Biochemist: A tryptophan sits on one strand of our target, a Peptidase S59 domain-containing protein from Sordariomycetes, among aliphatic, polar and charged neighbours. We start from a 65-residue minibinder.

The target sequence is MKVRQPIPAGEYWILPSKEDILAMNKDQRKRVTDLIIGRENVGVIRFKHPIDFTGIDLESLLGGLVILESRSATVYPDSFGLKPPPGEGFNVPASISLENSWPRKKTKGKGLSEEEAKRQVANHIERLKSVEGTRFESYNEEDGTWTFSVNHFSTYNQIIYNN

The starting binder is SERIRFTYQDGDRLKDVEIIHILSLRRERDDDGRDIWVLVATVLVRDRGADEWQLQRLTLRFPAQ

What kind of evidence do we have?

Structural biologist: Every structure and outcome here is computed, so each verdict reflects a modelled interface and no experiment.

Biochemist: The first candidate carries H21W, on the binder's second strand. What does the histidine touch?

Structural biologist: The starting design cannot be placed reliably, so I can't say. The predicted effect is negative. The mutant's placement is also uncertain, leaving no contacts to explain the result.

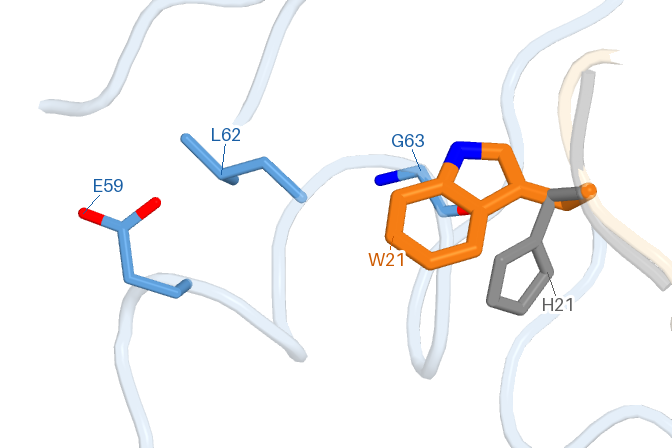
H21W, with the old binder laid onto the new pose near target E59, L62 and G63; close-ups show old side chains gray, new ones orange and target residues blue. Each close-up shows one of several predicted models, with close polar atoms joined by dashes; some don't hold up in repeat predictions, and the text doesn't count them.

Biochemist: What about L55F, on the fourth strand?

Structural biologist: The leucine's partners are likewise unknown. The mutation is predicted to be neutral, and the binding mode stays unresolved.

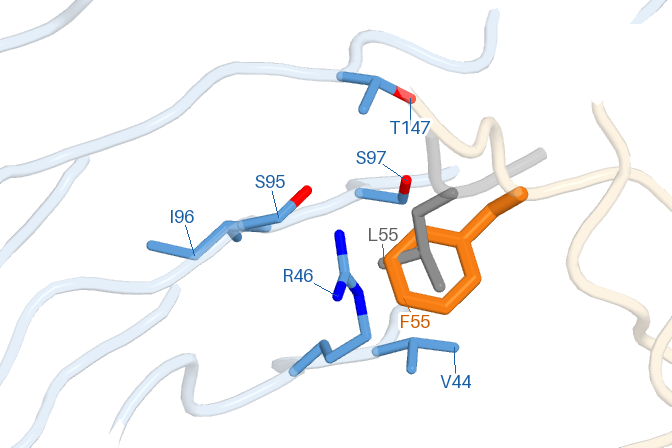
L55F with target V44, R46, S95, I96, S97 and T147.

Biochemist: And I20L, back on the second strand?

Structural biologist: The isoleucine has no contacts I can trust. Predicted binding is far stronger, and this candidate becomes the incumbent. The binder now takes a defined position, with L20 against target W13, L15 and I36. Leucine branches further from the backbone than isoleucine, which may fit this hydrophobic patch better.

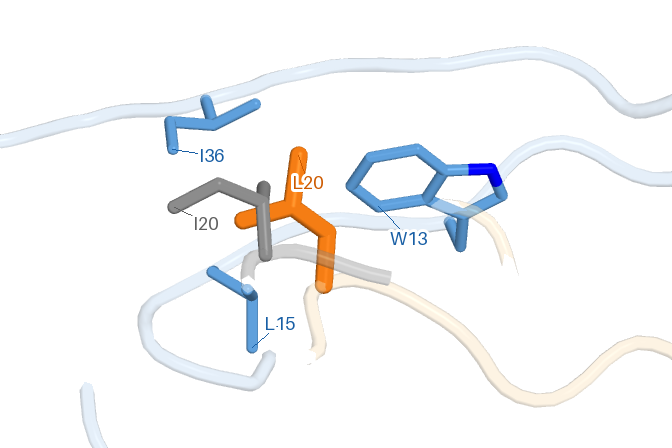
I20L with target W13, L15 and I36.

Biochemist: With L20 carried forward, what does H21A do?

Structural biologist: H21 lies against target W13 and E40 and hydrogen-bonds to E40. The predicted effect is strongly negative. The binder no longer settles reliably, plausibly because a methyl group supplies neither the ring surface nor the hydrogen bond.

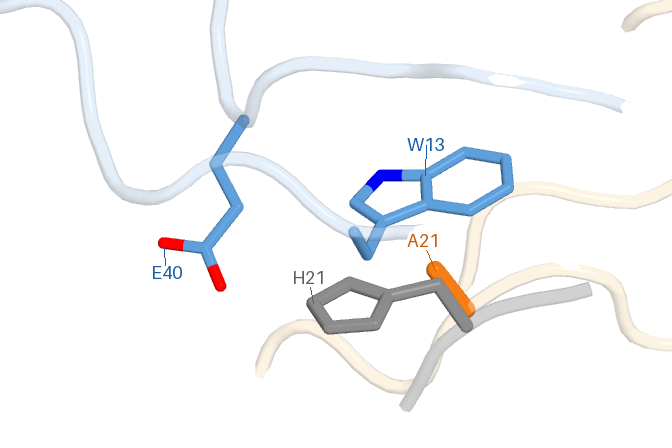
H21A with target W13 and E40.

Biochemist: How about R3I, in the binder's opening loop?

Structural biologist: R3 hydrogen-bonds to the backbone of target D34. The change is predicted to be deleterious. Isoleucine finds no lasting partner, and losing the side-chain donor probably accounts for the cost.

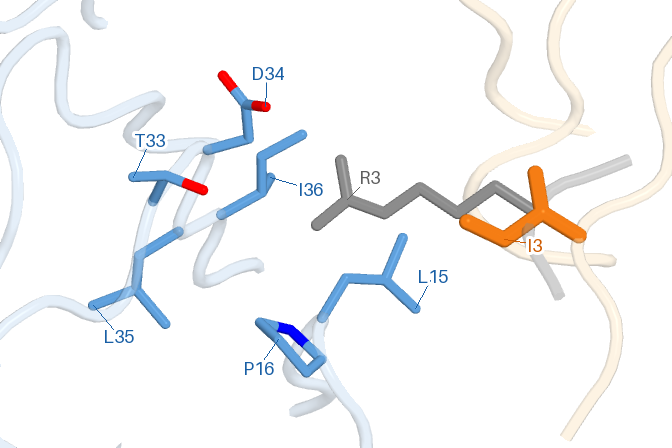
R3I with target L15, D34, I36 and nearby residues.

Biochemist: This candidate combines S1T, L20H, L44Y and R57G. What is being replaced?

Structural biologist: S1 hydrogen-bonds to target D20, L20 fills the hydrophobic patch, and L44, on the third strand, leans on target R46. R57, on the fourth, hydrogen-bonds to target N41 and forms a salt bridge with E99. Predicted binding is much weaker, and the placement becomes unreliable. A polar ring in the patch or the missing arginine could each hurt, but their effects can't be separated.

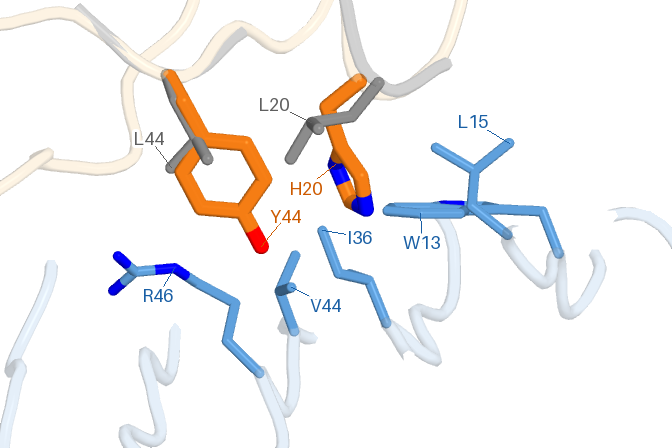
L20H and L44Y, laid onto the earlier design's pose, with target W13, L15, I36, V44 and R46.

Biochemist: What does H21I give?

Structural biologist: It replaces the histidine touching target W13 and E40, and the predicted effect is strongly negative. I21 keeps only W13, and the binder moves. R3 gains a hydrogen bond to the target's L15 backbone and L55 reaches T145, but L20 leaves I36. As with alanine, the missing bond to E40 seems important.

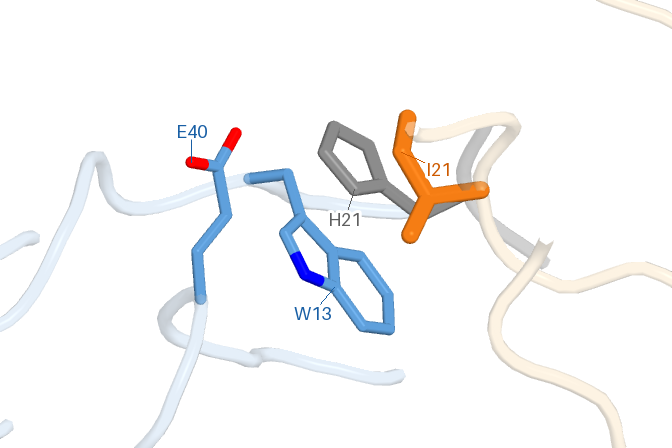
H21I with target W13 and E40.

Biochemist: And S1K, L20W, H21F and L44S together?

Structural biologist: The original residues engage target D20, the hydrophobic patch, W13 with E40, and R46, respectively. The set is predicted to be highly deleterious. No dependable arrangement emerges. Tryptophan may crowd the patch, and phenylalanine cannot hydrogen-bond to E40, but neither is isolated here.

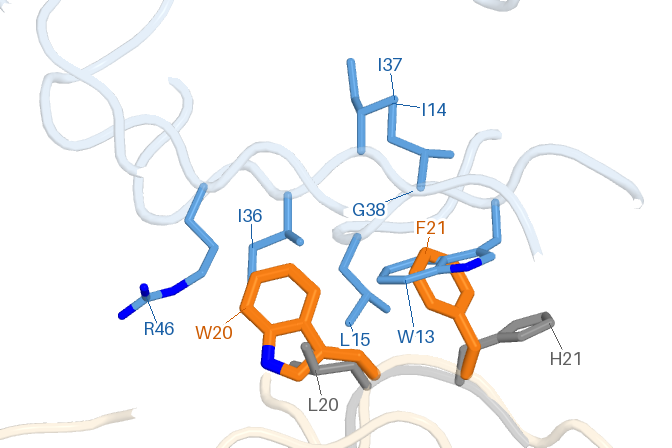
L20W and H21F, laid onto the earlier design's pose, with target W13, L15, I36, R46 and nearby residues.

Biochemist: What happens with T42K, on the third strand?

Structural biologist: T42 only grazes target W13 and V44. Predicted binding is weaker. K42 forms a salt bridge with target E99, while R57 loses its own and L20 leaves I36. The new ion pair may merely displace an existing one.

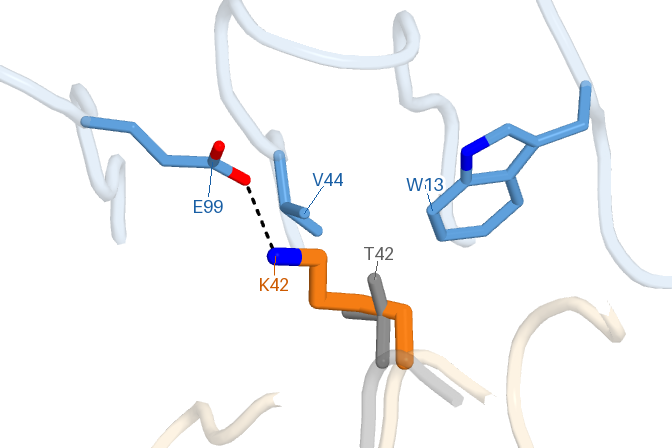
T42K with target W13, V44 and E99.

Biochemist: And T42F?

Structural biologist: From the same lightly engaged threonine, the predicted effect is positive, giving a new incumbent. F42 rests against target V44, S97 and E99, and the binder resettles. Its loop residue W53 makes a backbone hydrogen bond to target R46, and L55 gains S95 and I96. H21 and L23 give up packing against E40, and binder E52 moves away from the like-charged target E137. The ring probably covers a surface that threonine leaves underused.

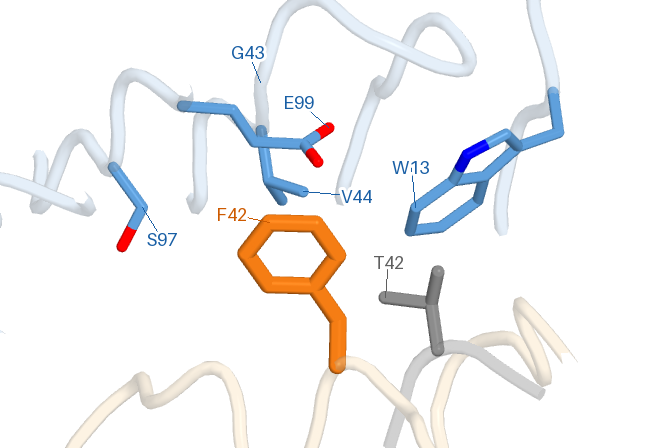
T42F with target W13, G43, V44, S97 and E99.

Biochemist: Keeping L20 and F42, what about D51T?

Structural biologist: D51 is a loop residue with no persistent partner on the target. Predicted binding is essentially unchanged. Threonine finds none either, as fits a position outside the interface.

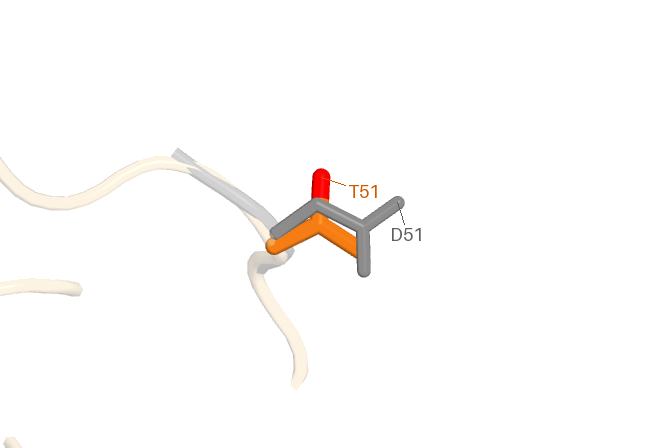
D51T, with no target residue close enough to draw.

Biochemist: What does F42R do?

Structural biologist: It removes the ring lying on target V44, S97 and E99. The mutation is predicted to be strongly deleterious. R42 pairs with E99 and the binder shifts, restoring R3's bond to D34 and H21's packing on E40, but undoing the gains at W53 and L55. As with lysine, a salt bridge appears to be a poor use of this position.

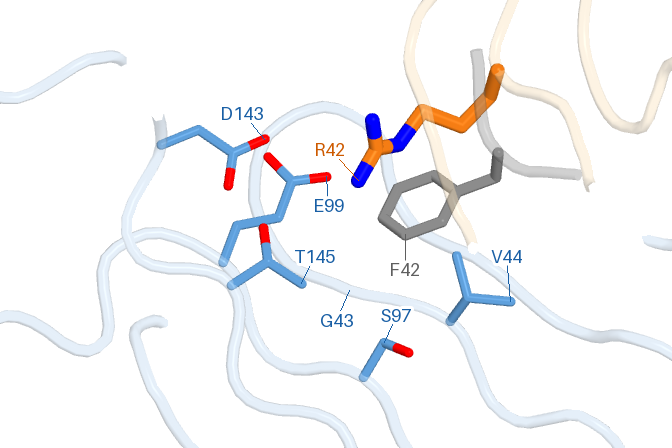
F42R with target V44, S97, E99 and nearby residues.

Biochemist: How does R57H fare?

Structural biologist: In the incumbent, R57 lies along target E99, D143 and T145, forming salt bridges with the acidic residues. Predicted binding is far weaker. Histidine still touches D143 and T145 and hydrogen-bonds to D143, but the salt bridges disappear. Shorter and mostly uncharged, it presumably cannot span the carboxylates.

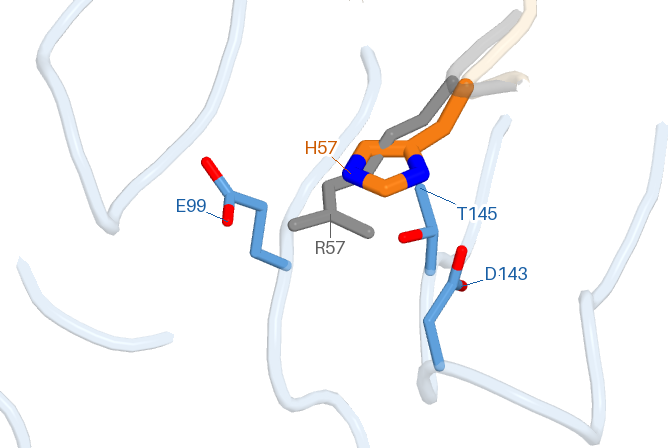
R57H with target E99, D143 and T145.

Biochemist: What about R3E, F42I, W53E and R57H combined?

Structural biologist: R3 now just brushes target L15, F42 covers V44, S97 and E99, W53 bonds to R46 through its backbone, and R57 bridges E99 and D143. The predicted effect is heavily negative, with no trustworthy placement. R57H is costly alone, so this says little about the others.

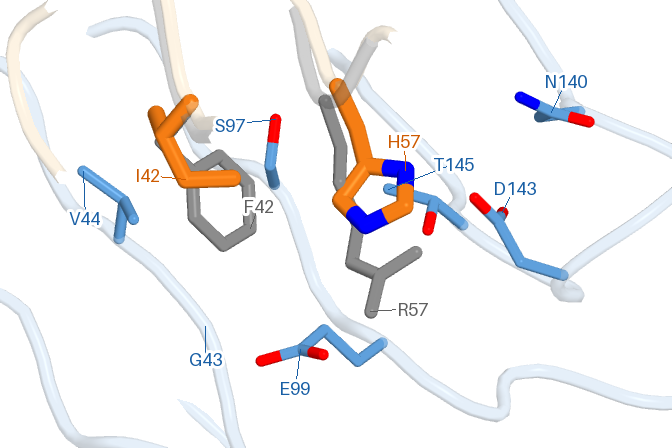
R57H and F42I, laid onto the earlier design's pose, with target V44, S97, E99, D143, T145 and nearby residues.

Biochemist: Another candidate has I4P, L14E, L23R and Q54K.

Structural biologist: Of the original residues, only L23, on the second strand, reaches the target, skimming E99. The combination is predicted to be deleterious. R23 forms a salt bridge with E99 and H21 regains packing on E40, while R57 stops packing against E99. The other new residues make no lasting contact. The arginines may compete, or the proline may disturb the binder, but the cause is unresolved.

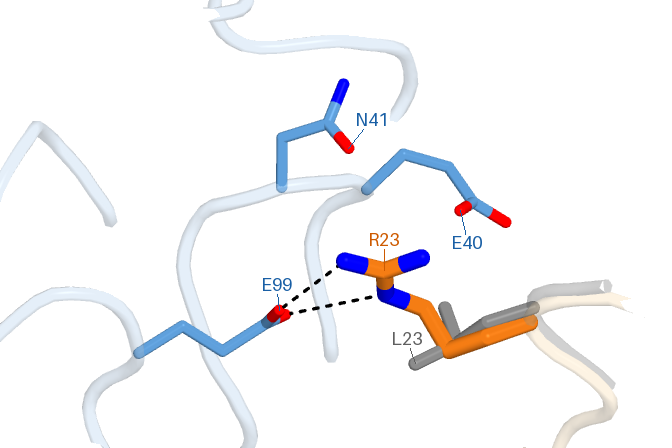
L23R with target E40, N41 and E99.

Biochemist: And E2P, T7V, D10E and L23K?

Structural biologist: E2 in the opening loop and T7 and D10 on the first strand stay clear of the target, while L23 skims E99. Predicted binding is stronger, and the whole set enters the incumbent. K23 forms salt bridges with target E40 and E99, and the others remain out of contact. Lysine may fit between those glutamates better than arginine, though neither is tested alone and the other mutations could contribute.

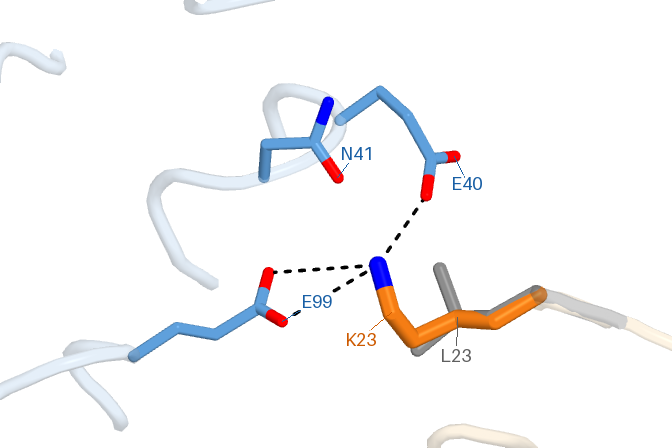
L23K with target E40, N41 and E99.

Biochemist: What does Q54K do by itself?

Structural biologist: Q54, on the fourth strand, has no regular contact with the target. The predicted effect is negligible. Lysine makes none either, so it is an unlikely culprit in the earlier combination.

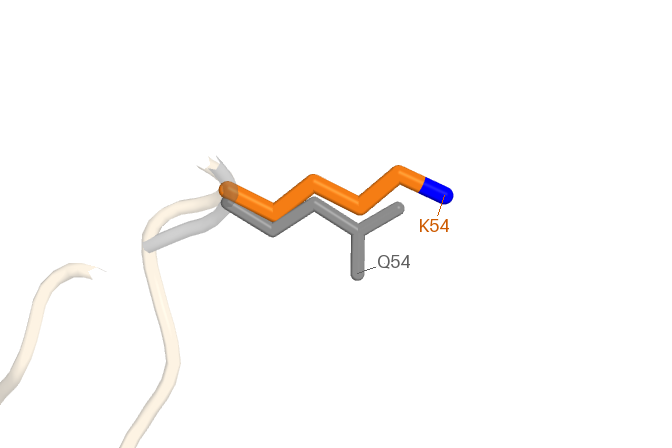
Q54K, with no target residue close enough to draw.

Biochemist: And its neighbour, with L55R?

Structural biologist: L55 nestles against target V44, S95, I96 and S97. Predicted binding is much weaker, and the binder's position becomes uncertain. Burying a charge on this uncharged surface is probably expensive. Phenylalanine, neutral earlier, is at least hydrophobic, though that comparison involves unreliable structures.

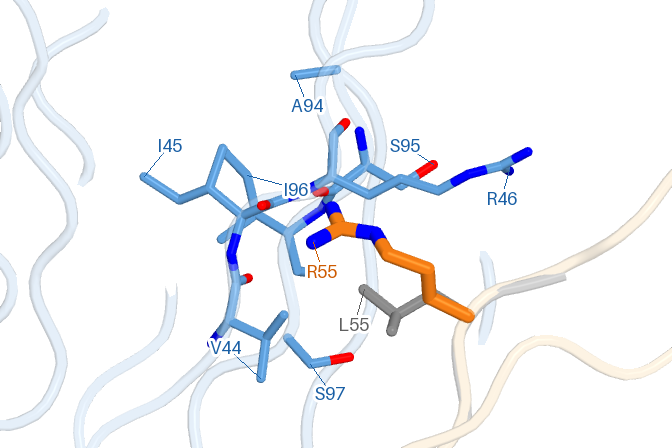
L55R, laid onto the earlier design's pose, with target V44, S95, I96, S97 and nearby residues.

Biochemist: What about F42M?

Structural biologist: The ring spans target V44, S97 and E99. Its replacement is predicted to be deleterious. Methionine retains only V44, although L20 picks up W13. Hydrophobicity alone seems insufficient, and a broad, flat side chain probably matters.

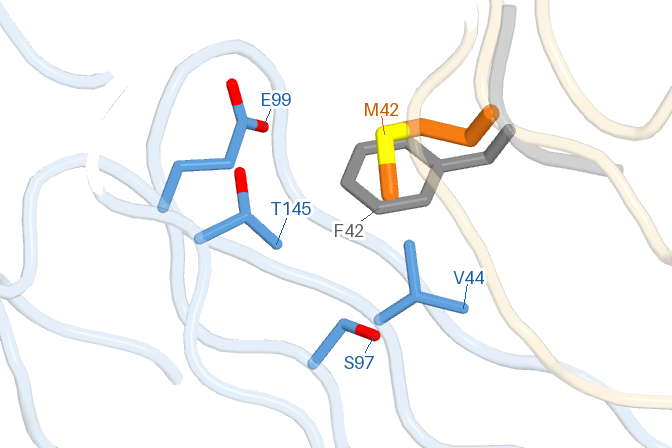
F42M with target V44, S97, E99 and T145.

Biochemist: Which design is best overall?

Structural biologist: It is the one carrying I20L, T42F, E2P, T7V, D10E and L23K. Its modelled interface is confident, and predicted binding is far stronger than at the start.

Its sequence is SPRIRFVYQEGDRLKDVEILHIKSLRRERDDDGRDIWVLVAFVLVRDRGADEWQLQRLTLRFPAQ

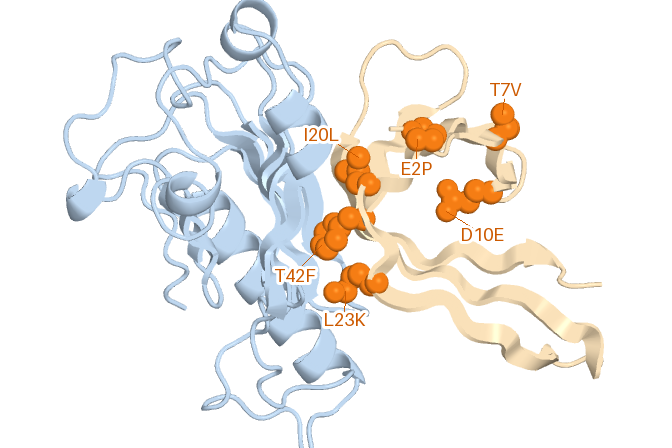
The whole final complex, with the target pale blue, the binder pale orange and side chains that differ from the start as orange spheres.

Biochemist: So what does this target want from a binder?

Structural biologist: The predictions favor hydrophobic packing flanked by well-placed polar groups. They prefer leucine at binder position 20, against target L15 and I36, phenylalanine at 42, over V44, S97 and E99, and leucine at 55, against V44 and S95 through S97. Histidine suits 21, where it touches W13 and hydrogen-bonds to E40. Arginine suits 57, bridging E99 and D143, and lysine at 23 pairs with E40 and E99, though its own benefit is less certain. Binder S1 contacts D20, and L44 and the W53 backbone contact R46, but none is tested alone.

The predictions argue against positive charge at 42 or 55, against trading away the ring at 42, and against losing the hydrogen bond at 21 or the long cation at 57. On this target, an added salt bridge is not favored when it comes at the expense of existing packing.